The target is an endonuclease from Lactococcus petauri.

Target sequence: MTQETWKKLDYYTSEKINCKIVGHFEVSNFGGCRYKNNNGVYRYIKPQVTSSEPRPRIDFLRSGVSWGDGKRHYVFLKRLVALAFIDNPDGLRNVGQYDKEPGNVNVDNLYWKN

Starting minibinder sequence: GSSGGNSPADRVRLAALEREAARLLNFMKRALAKGKVSPETVEMLRQAVKKIIKRAKKFKHISPRFARILRELQAVVKKLQAQQ

Backbone model:
């Protein structure tokens, strides 16, 4: 059984987005997202899912963290997990899922691909 | 010819590959325990294992731990296929 672990993520990179994450943002190997506020207390960010986009997305709006480019981004949760936990020495562009269930963003379900 | 040992860049890539293999093994063990794996998923996992083994063969030396993970991957694939 794998225990939940958390990693701080300082940058988000993709074909469209290449910027710092401002503030203390963490992602878990199970797809949890949280930030540490000014008092050192963790607050959790709920993933967004809609009928037209069943893949969970994260939005920093009204959170204690922000995008370093000053823009608003909606990013896929699976990519946050992959960026935080999975080395990508060959610079592959996409994140795949062995189990195609959109909500299954466990790190063991993820891999970098072209 | 390759050199007698792995280069620094090759060590980084090999370590990443070993971690990828370990994650896949964890996924496959969970899938085996659930017993609810579609034939399409089993075939995808079989191909993923095949690709990892092929990539590992490009390196002159792999660790005993990595070699064990590769053997376990092959064993769990057979068990998943047998559940079909």

All structures and binding effects here are computed rather than measured, so they may be mistaken.

## Round 1: positions 20 and 48

What happens if the binder's glutamate 20, in helix 1, changes to proline and its alanine 48, in helix 2, to tyrosine?

Result: The variant scores far below the starting design, which remains the reference. Originally Glu20 grazes the target's Tyr98 and Ala48 rests against it, but the variant cannot be placed reliably on the target. Proline may distort the helix, or tyrosine may be too bulky.

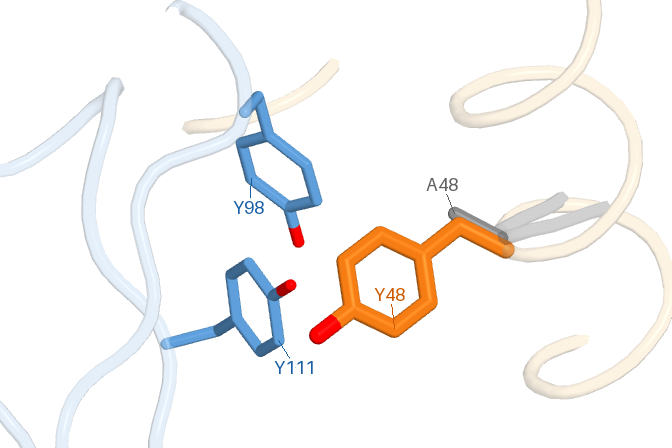
Alanine 48 to tyrosine, overlaid on the reference pose near Tyr98 and Tyr111, with the old side chain gray, the new one orange and target residues blue. The close-ups each come from a single predicted structure, whose polar contacts are dashed; the text counts only contacts that most of the models share.

## Round 2: positions 19 and 48

How does the binder fare with arginine 19 to histidine, in helix 1, and alanine 48 to isoleucine?

Result: It is predicted to bind more weakly. Ile48 keeps Ala48's contact with target Tyr98 and adds Tyr111, while binder Arg23 gains hydrogen bonds to the target backbone. However, His19 loses arginine's salt bridge to target Asp87, and binder Phe27 leaves target Asp108 and Asn109. These losses may outweigh the gains.

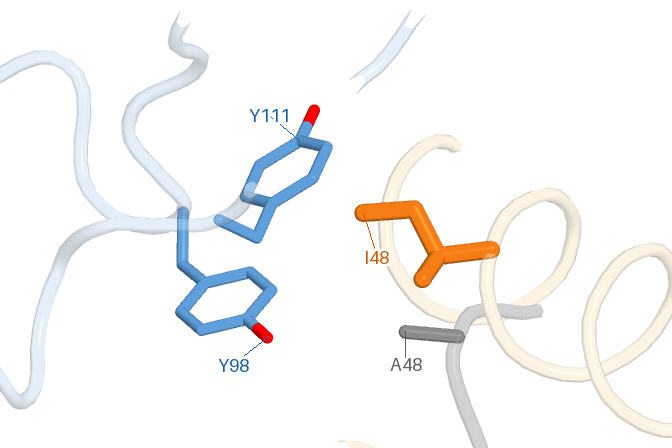
Alanine 48 to isoleucine, beside target Tyr98 and Tyr111.

## Round 3: positions 12 and 48

What about valine 12 to isoleucine, in helix 1, with alanine 48 to glycine?

Result: The variant scores far above the reference and replaces it, so both mutations carry forward. Ile12, like valine, only brushes target Pro89, and Gly48 touches target Tyr98 less than alanine does. Binder Thr41 now meets target Asp99, while binder Phe27 loses Tyr98. Glycine may let helix 2 settle differently, but neither mutation is tested alone.

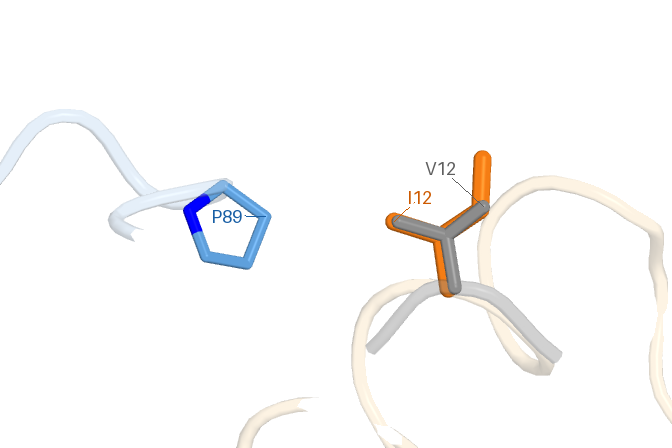
Valine 12 to isoleucine, beside target Pro89.

## Round 4: positions 38 and 44

What follows from serine 38 to lysine, in a loop, and methionine 44 to glycine, in helix 2?

Result: The pair is predicted to destabilize the complex. Lys38 forms a salt bridge with target Glu101, where serine has no lasting contact. Met44 lies against target Tyr98 and Lys100, whereas glycine only skims Tyr98. The lost nonpolar packing plausibly costs more than the charge pair returns.

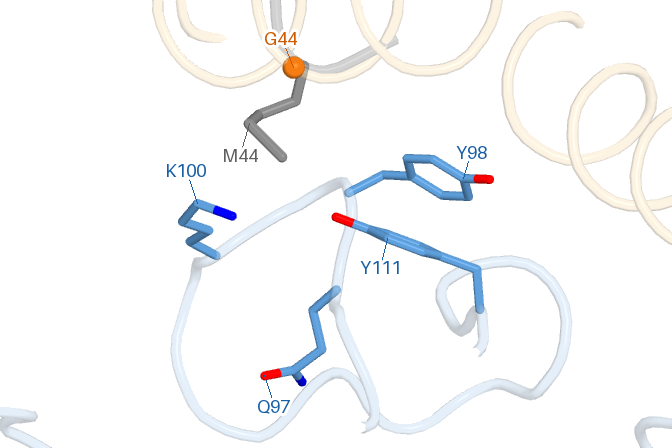
Methionine 44 to glycine, with target Gln97, Tyr98, Lys100 and Tyr111.

## Round 5: positions 12, 23 and 27

How does helix 1 respond to isoleucine 12 to threonine, arginine 23 to lysine and phenylalanine 27 to tyrosine?

Result: Predicted binding is much weaker, and the binder's placement becomes uncertain. In the reference, Ile12 brushes target Pro89, Arg23 lies along target Ile86, Val107 and Asp108, and Phe27 meets target Asp99, Asp108 and Asn109. Lysine keeps the charge and tyrosine the ring, so exact shape may matter, though Thr12 could also contribute.

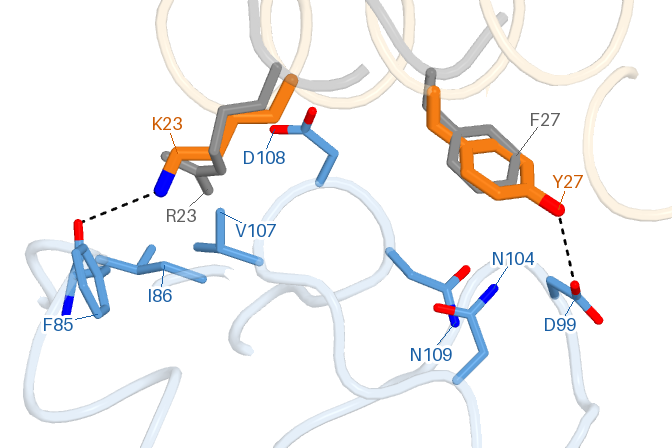
Phenylalanine 27 to tyrosine and arginine 23 to lysine, with target residues including Ile86, Asp99, Val107 and Asp108.

## Round 6: positions 19, 20 and 24

Where do arginine 19 to isoleucine, glutamate 20 to glutamine and leucine 24 to methionine, all in helix 1, leave the design?

Result: It scores far below the reference. Gln20 still grazes target Tyr98 and Tyr111, and Met24 keeps leucine's contact with Tyr98. Uncharged Ile19 loses the salt bridge to target Asp87, a likely cost. Binder Arg23 also trades target Ile86 for a hydrogen bond to the backbone of target Phe85, and binder Phe27 regains Tyr98.

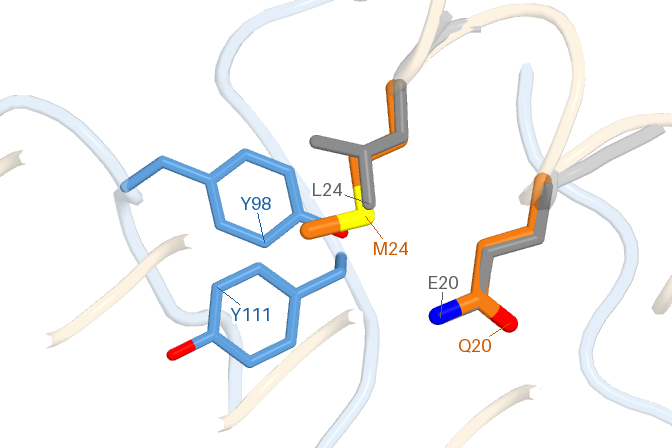
Leucine 24 to methionine and glutamate 20 to glutamine, beside target Tyr98 and Tyr111.

## Round 7: positions 23, 24 and 26

What is the effect of arginine 23 to isoleucine, leucine 24 to valine and asparagine 26 to arginine in helix 1?

Result: They are predicted to destabilize the complex greatly, leaving no dependable binding arrangement. Arg26 might pair with target Asp108, which asparagine only brushes. Yet Ile23 lacks arginine's reach and charge beside that same aspartate, and the shorter Val24 may fall short of target Tyr98.

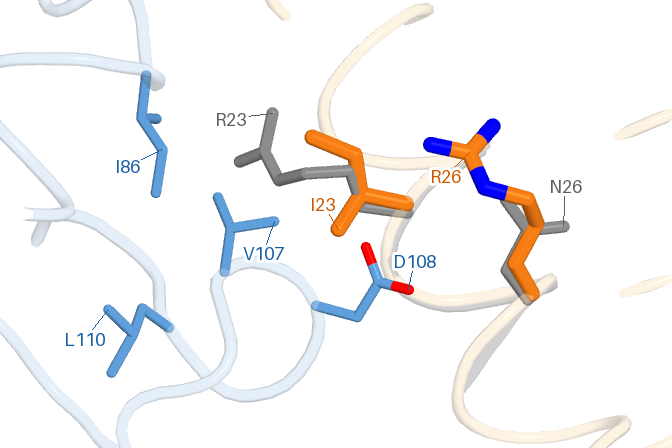
Arginine 23 to isoleucine and asparagine 26 to arginine, overlaid on the reference pose near target Ile86, Val107 and Asp108.

## Round 8: positions 16, 19 and 24

Next come alanine 16 to leucine, arginine 19 to glutamine and leucine 24 to isoleucine, all in helix 1. How do they compare?

Result: The variant is predicted to bind far more weakly, with no trustworthy pose. Ala16 sits against target Pro89, where leucine may not fit. Glutamine cannot make a salt bridge with target Asp87, and isoleucine branches differently beside target Tyr98. Any of these could be responsible.

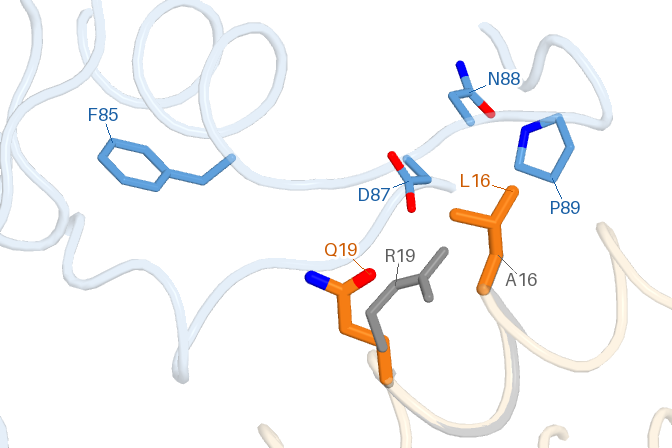
Alanine 16 to leucine and arginine 19 to glutamine, overlaid on the reference pose near target Asp87 and Pro89.

## Round 9: positions 20, 24 and 27

What comes of glutamate 20 to asparagine, leucine 24 to valine and phenylalanine 27 to glutamate?

Result: This combination scores far below the reference, and its position on the target is unresolved. Glu27 would bring negative charge to the phenylalanine's site beside target Asp99 and Asp108, probably causing repulsion. Asn20 and Val24 also shorten side chains facing target Tyr98.

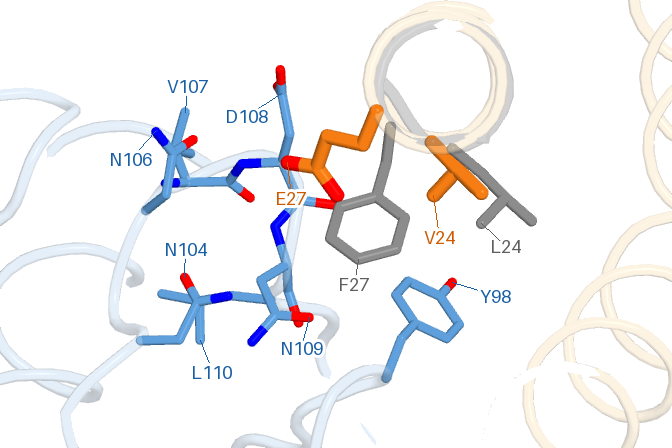
Phenylalanine 27 to glutamate and leucine 24 to valine, overlaid on the reference pose near target Tyr98, Asp108 and Asn109.

## Round 10: positions 27, 41 and 45

Suppose phenylalanine 27 changes to arginine and, in helix 2, threonine 41 to methionine and leucine 45 to glycine. What then?

Result: Much weaker binding is predicted, without a reliable pose. Arginine's charge should suit the target aspartates near position 27, but it may not replace the ring's packing. The other mutations blur that inference, since Met41 adds bulk at target Asp99 and Gly45 removes a side chain touching target Tyr98.

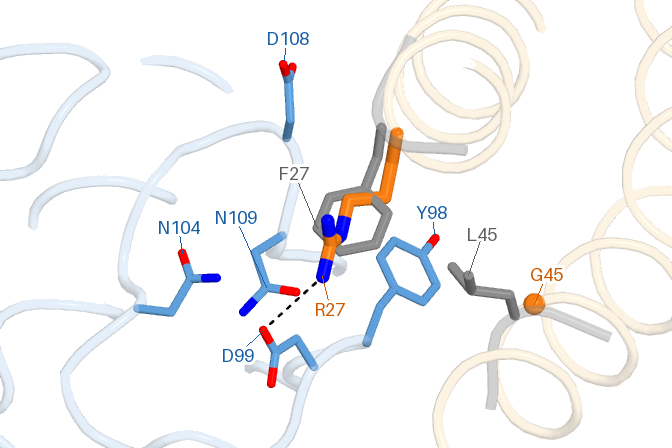
Phenylalanine 27 to arginine and leucine 45 to glycine, with target Tyr98, Asp99, Asp108 and Asn109.

## Round 11: positions 12, 23 and 45

How do isoleucine 12 to valine, arginine 23 to glutamine and leucine 45 to phenylalanine play out?

Result: The variant falls far below the reference in score and has no well-defined placement. Val12 merely restores the starting residue near target Pro89. The likelier causes are Gln23, shorter and neutral beside target Asp108, and Phe45, which may crowd target Tyr98.

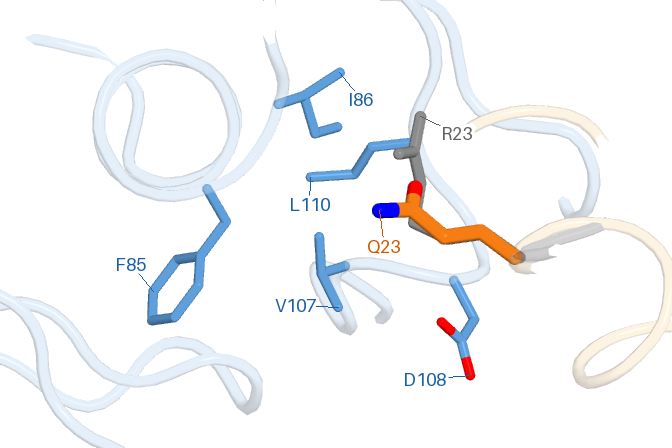
Arginine 23 to glutamine, overlaid on the reference pose near target Ile86, Val107 and Asp108.

## Round 12: positions 28 and 29

What do methionine 28 to serine and lysine 29 to glutamine do in helix 1?

Result: Predicted binding is essentially unchanged, and the reference stays. Neither position has a lasting target contact before or after, which probably explains the tolerance.

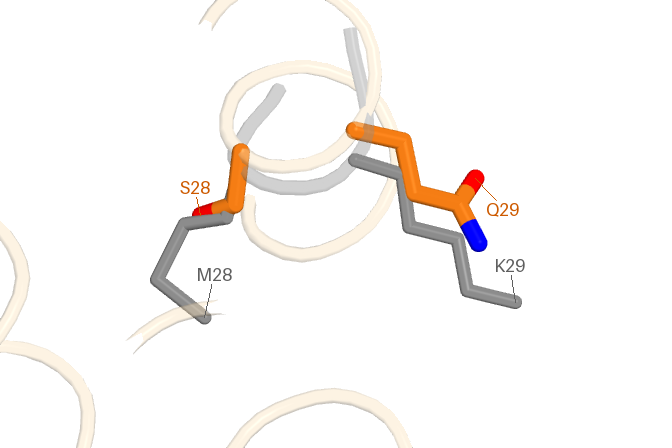
Methionine 28 to serine and lysine 29 to glutamine, with no target residue close enough to draw.

## Round 13: positions 13, 24 and 27

How does the complex respond to arginine 13 to leucine, leucine 24 to phenylalanine and phenylalanine 27 to glutamate, all in helix 1?

Result: It is predicted to be greatly destabilized, and the binder's pose is uncertain. Arg13 lies on target Pro89 and forms a salt bridge with target Asp90, which leucine cannot do. Phe24 may crowd target Tyr98, and Glu27 would again face like charges.

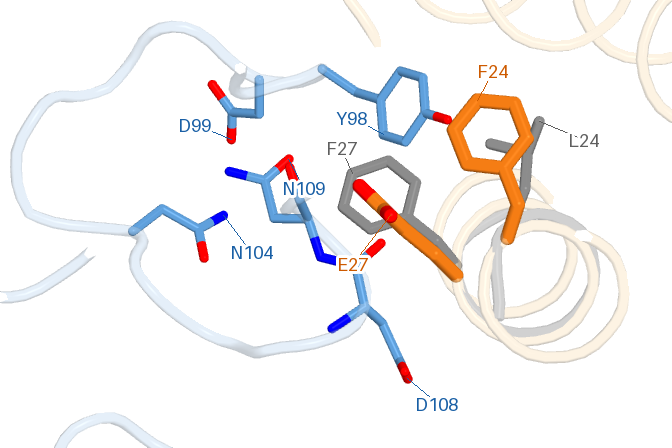
Phenylalanine 27 to glutamate and leucine 24 to phenylalanine, overlaid on the reference pose near target Tyr98, Asp99 and Asp108.

## Round 14: positions 19, 20 and 27

What about arginine 19 to tyrosine, glutamate 20 to lysine and phenylalanine 27 to proline?

Result: The design scores far below the reference, and no credible pose emerges. Tyr19 removes the charge paired with target Asp87, and Lys20 reverses one near target Tyr98. Pro27 both gives up the aromatic ring and risks kinking the helix.

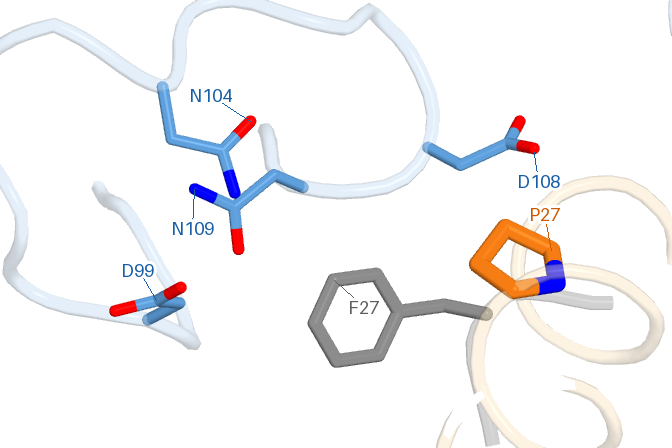
Phenylalanine 27 to proline, overlaid on the reference pose near target Asp99, Asp108 and Asn109.

## Round 15: positions 19, 24 and 45

What results from arginine 19 to proline, leucine 24 to methionine and leucine 45 to isoleucine?

Result: The binder is predicted to bind much more weakly. Met24 keeps its contact with target Tyr98 and binder Phe27 regains one, while Ile45 loses it. Pro19 drops the salt bridge to target Asp87 and may strain helix 1. Every variant replacing Arg19 scores lower, which suggests that this charge pair matters.

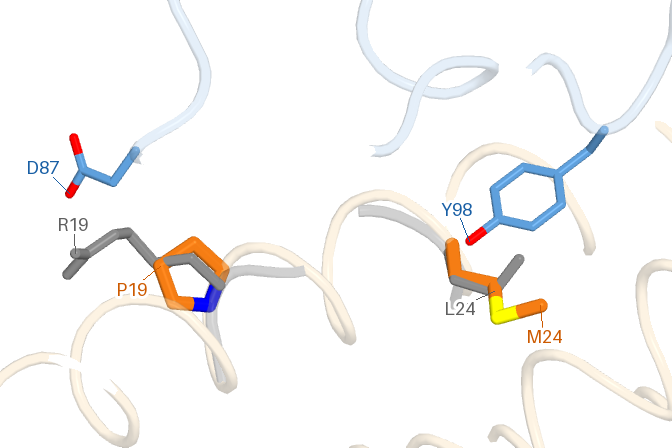
Leucine 24 to methionine and arginine 19 to proline, with target Asp87 and Tyr98.

## Round 16: positions 2, 45 and 63

How do the loop mutations serine 2 to asparagine and serine 63 to threonine combine with leucine 45 to isoleucine?

Result: The variant is predicted to bind more tightly and becomes the reference. Neither loop position contacts the target steadily, before or after. Ile45 touches target Tyr98 more lightly than leucine, and binder Phe27 regains that ring. Since Phe27 also does so in rounds 6 and 15, the contacts do not fully explain the gain.

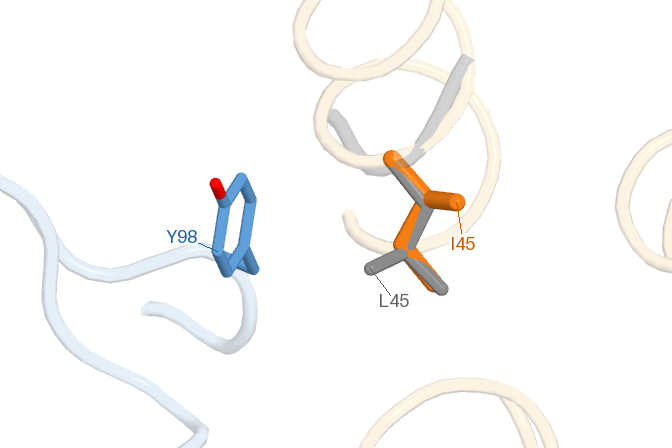
Leucine 45 to isoleucine, beside target Tyr98.

## The design and its interface

The best design comes from round 16. It carries Asn2, Ile12, Ile45, Gly48 and Thr63, scores far above the start and has a confidently predicted interface.

Final sequence: GNSGGNSPADRIRLAALEREAARLLNFMKRALAKGKVSPETVEMIRQGVKKIIKRAKKFKHITPRFARILRELQAVVKKLQAQQ

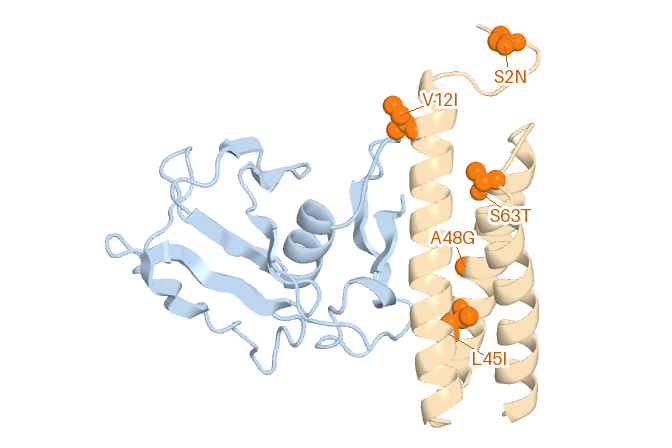
The final complex, with the target pale blue, the binder pale orange and side chains that differ from the start as orange spheres.

The predictions favor arginines on helix 1 facing the target's aspartates: Arg13 at Asp90, Arg19 at Asp87, and Arg23 and the unmutated Arg30 at Asp108. They also favor close nonpolar packing, with binder Ile12 and Ala16 on target Pro89, and binder Leu24, Phe27 and Met44 around target Tyr98. On helix 2, Thr41 meets target Asp99, and glycine at 48 and isoleucine at 45 appear in the higher-scoring designs.

Because mutations always come in groups, each preference is an inference. The predictions argue against replacing binder Arg19, Arg23, Leu24 or Phe27, even with similar residues. They also disfavor proline within helix 1, negative charge at position 27, bulk at 48 and stripping the side chain from 44.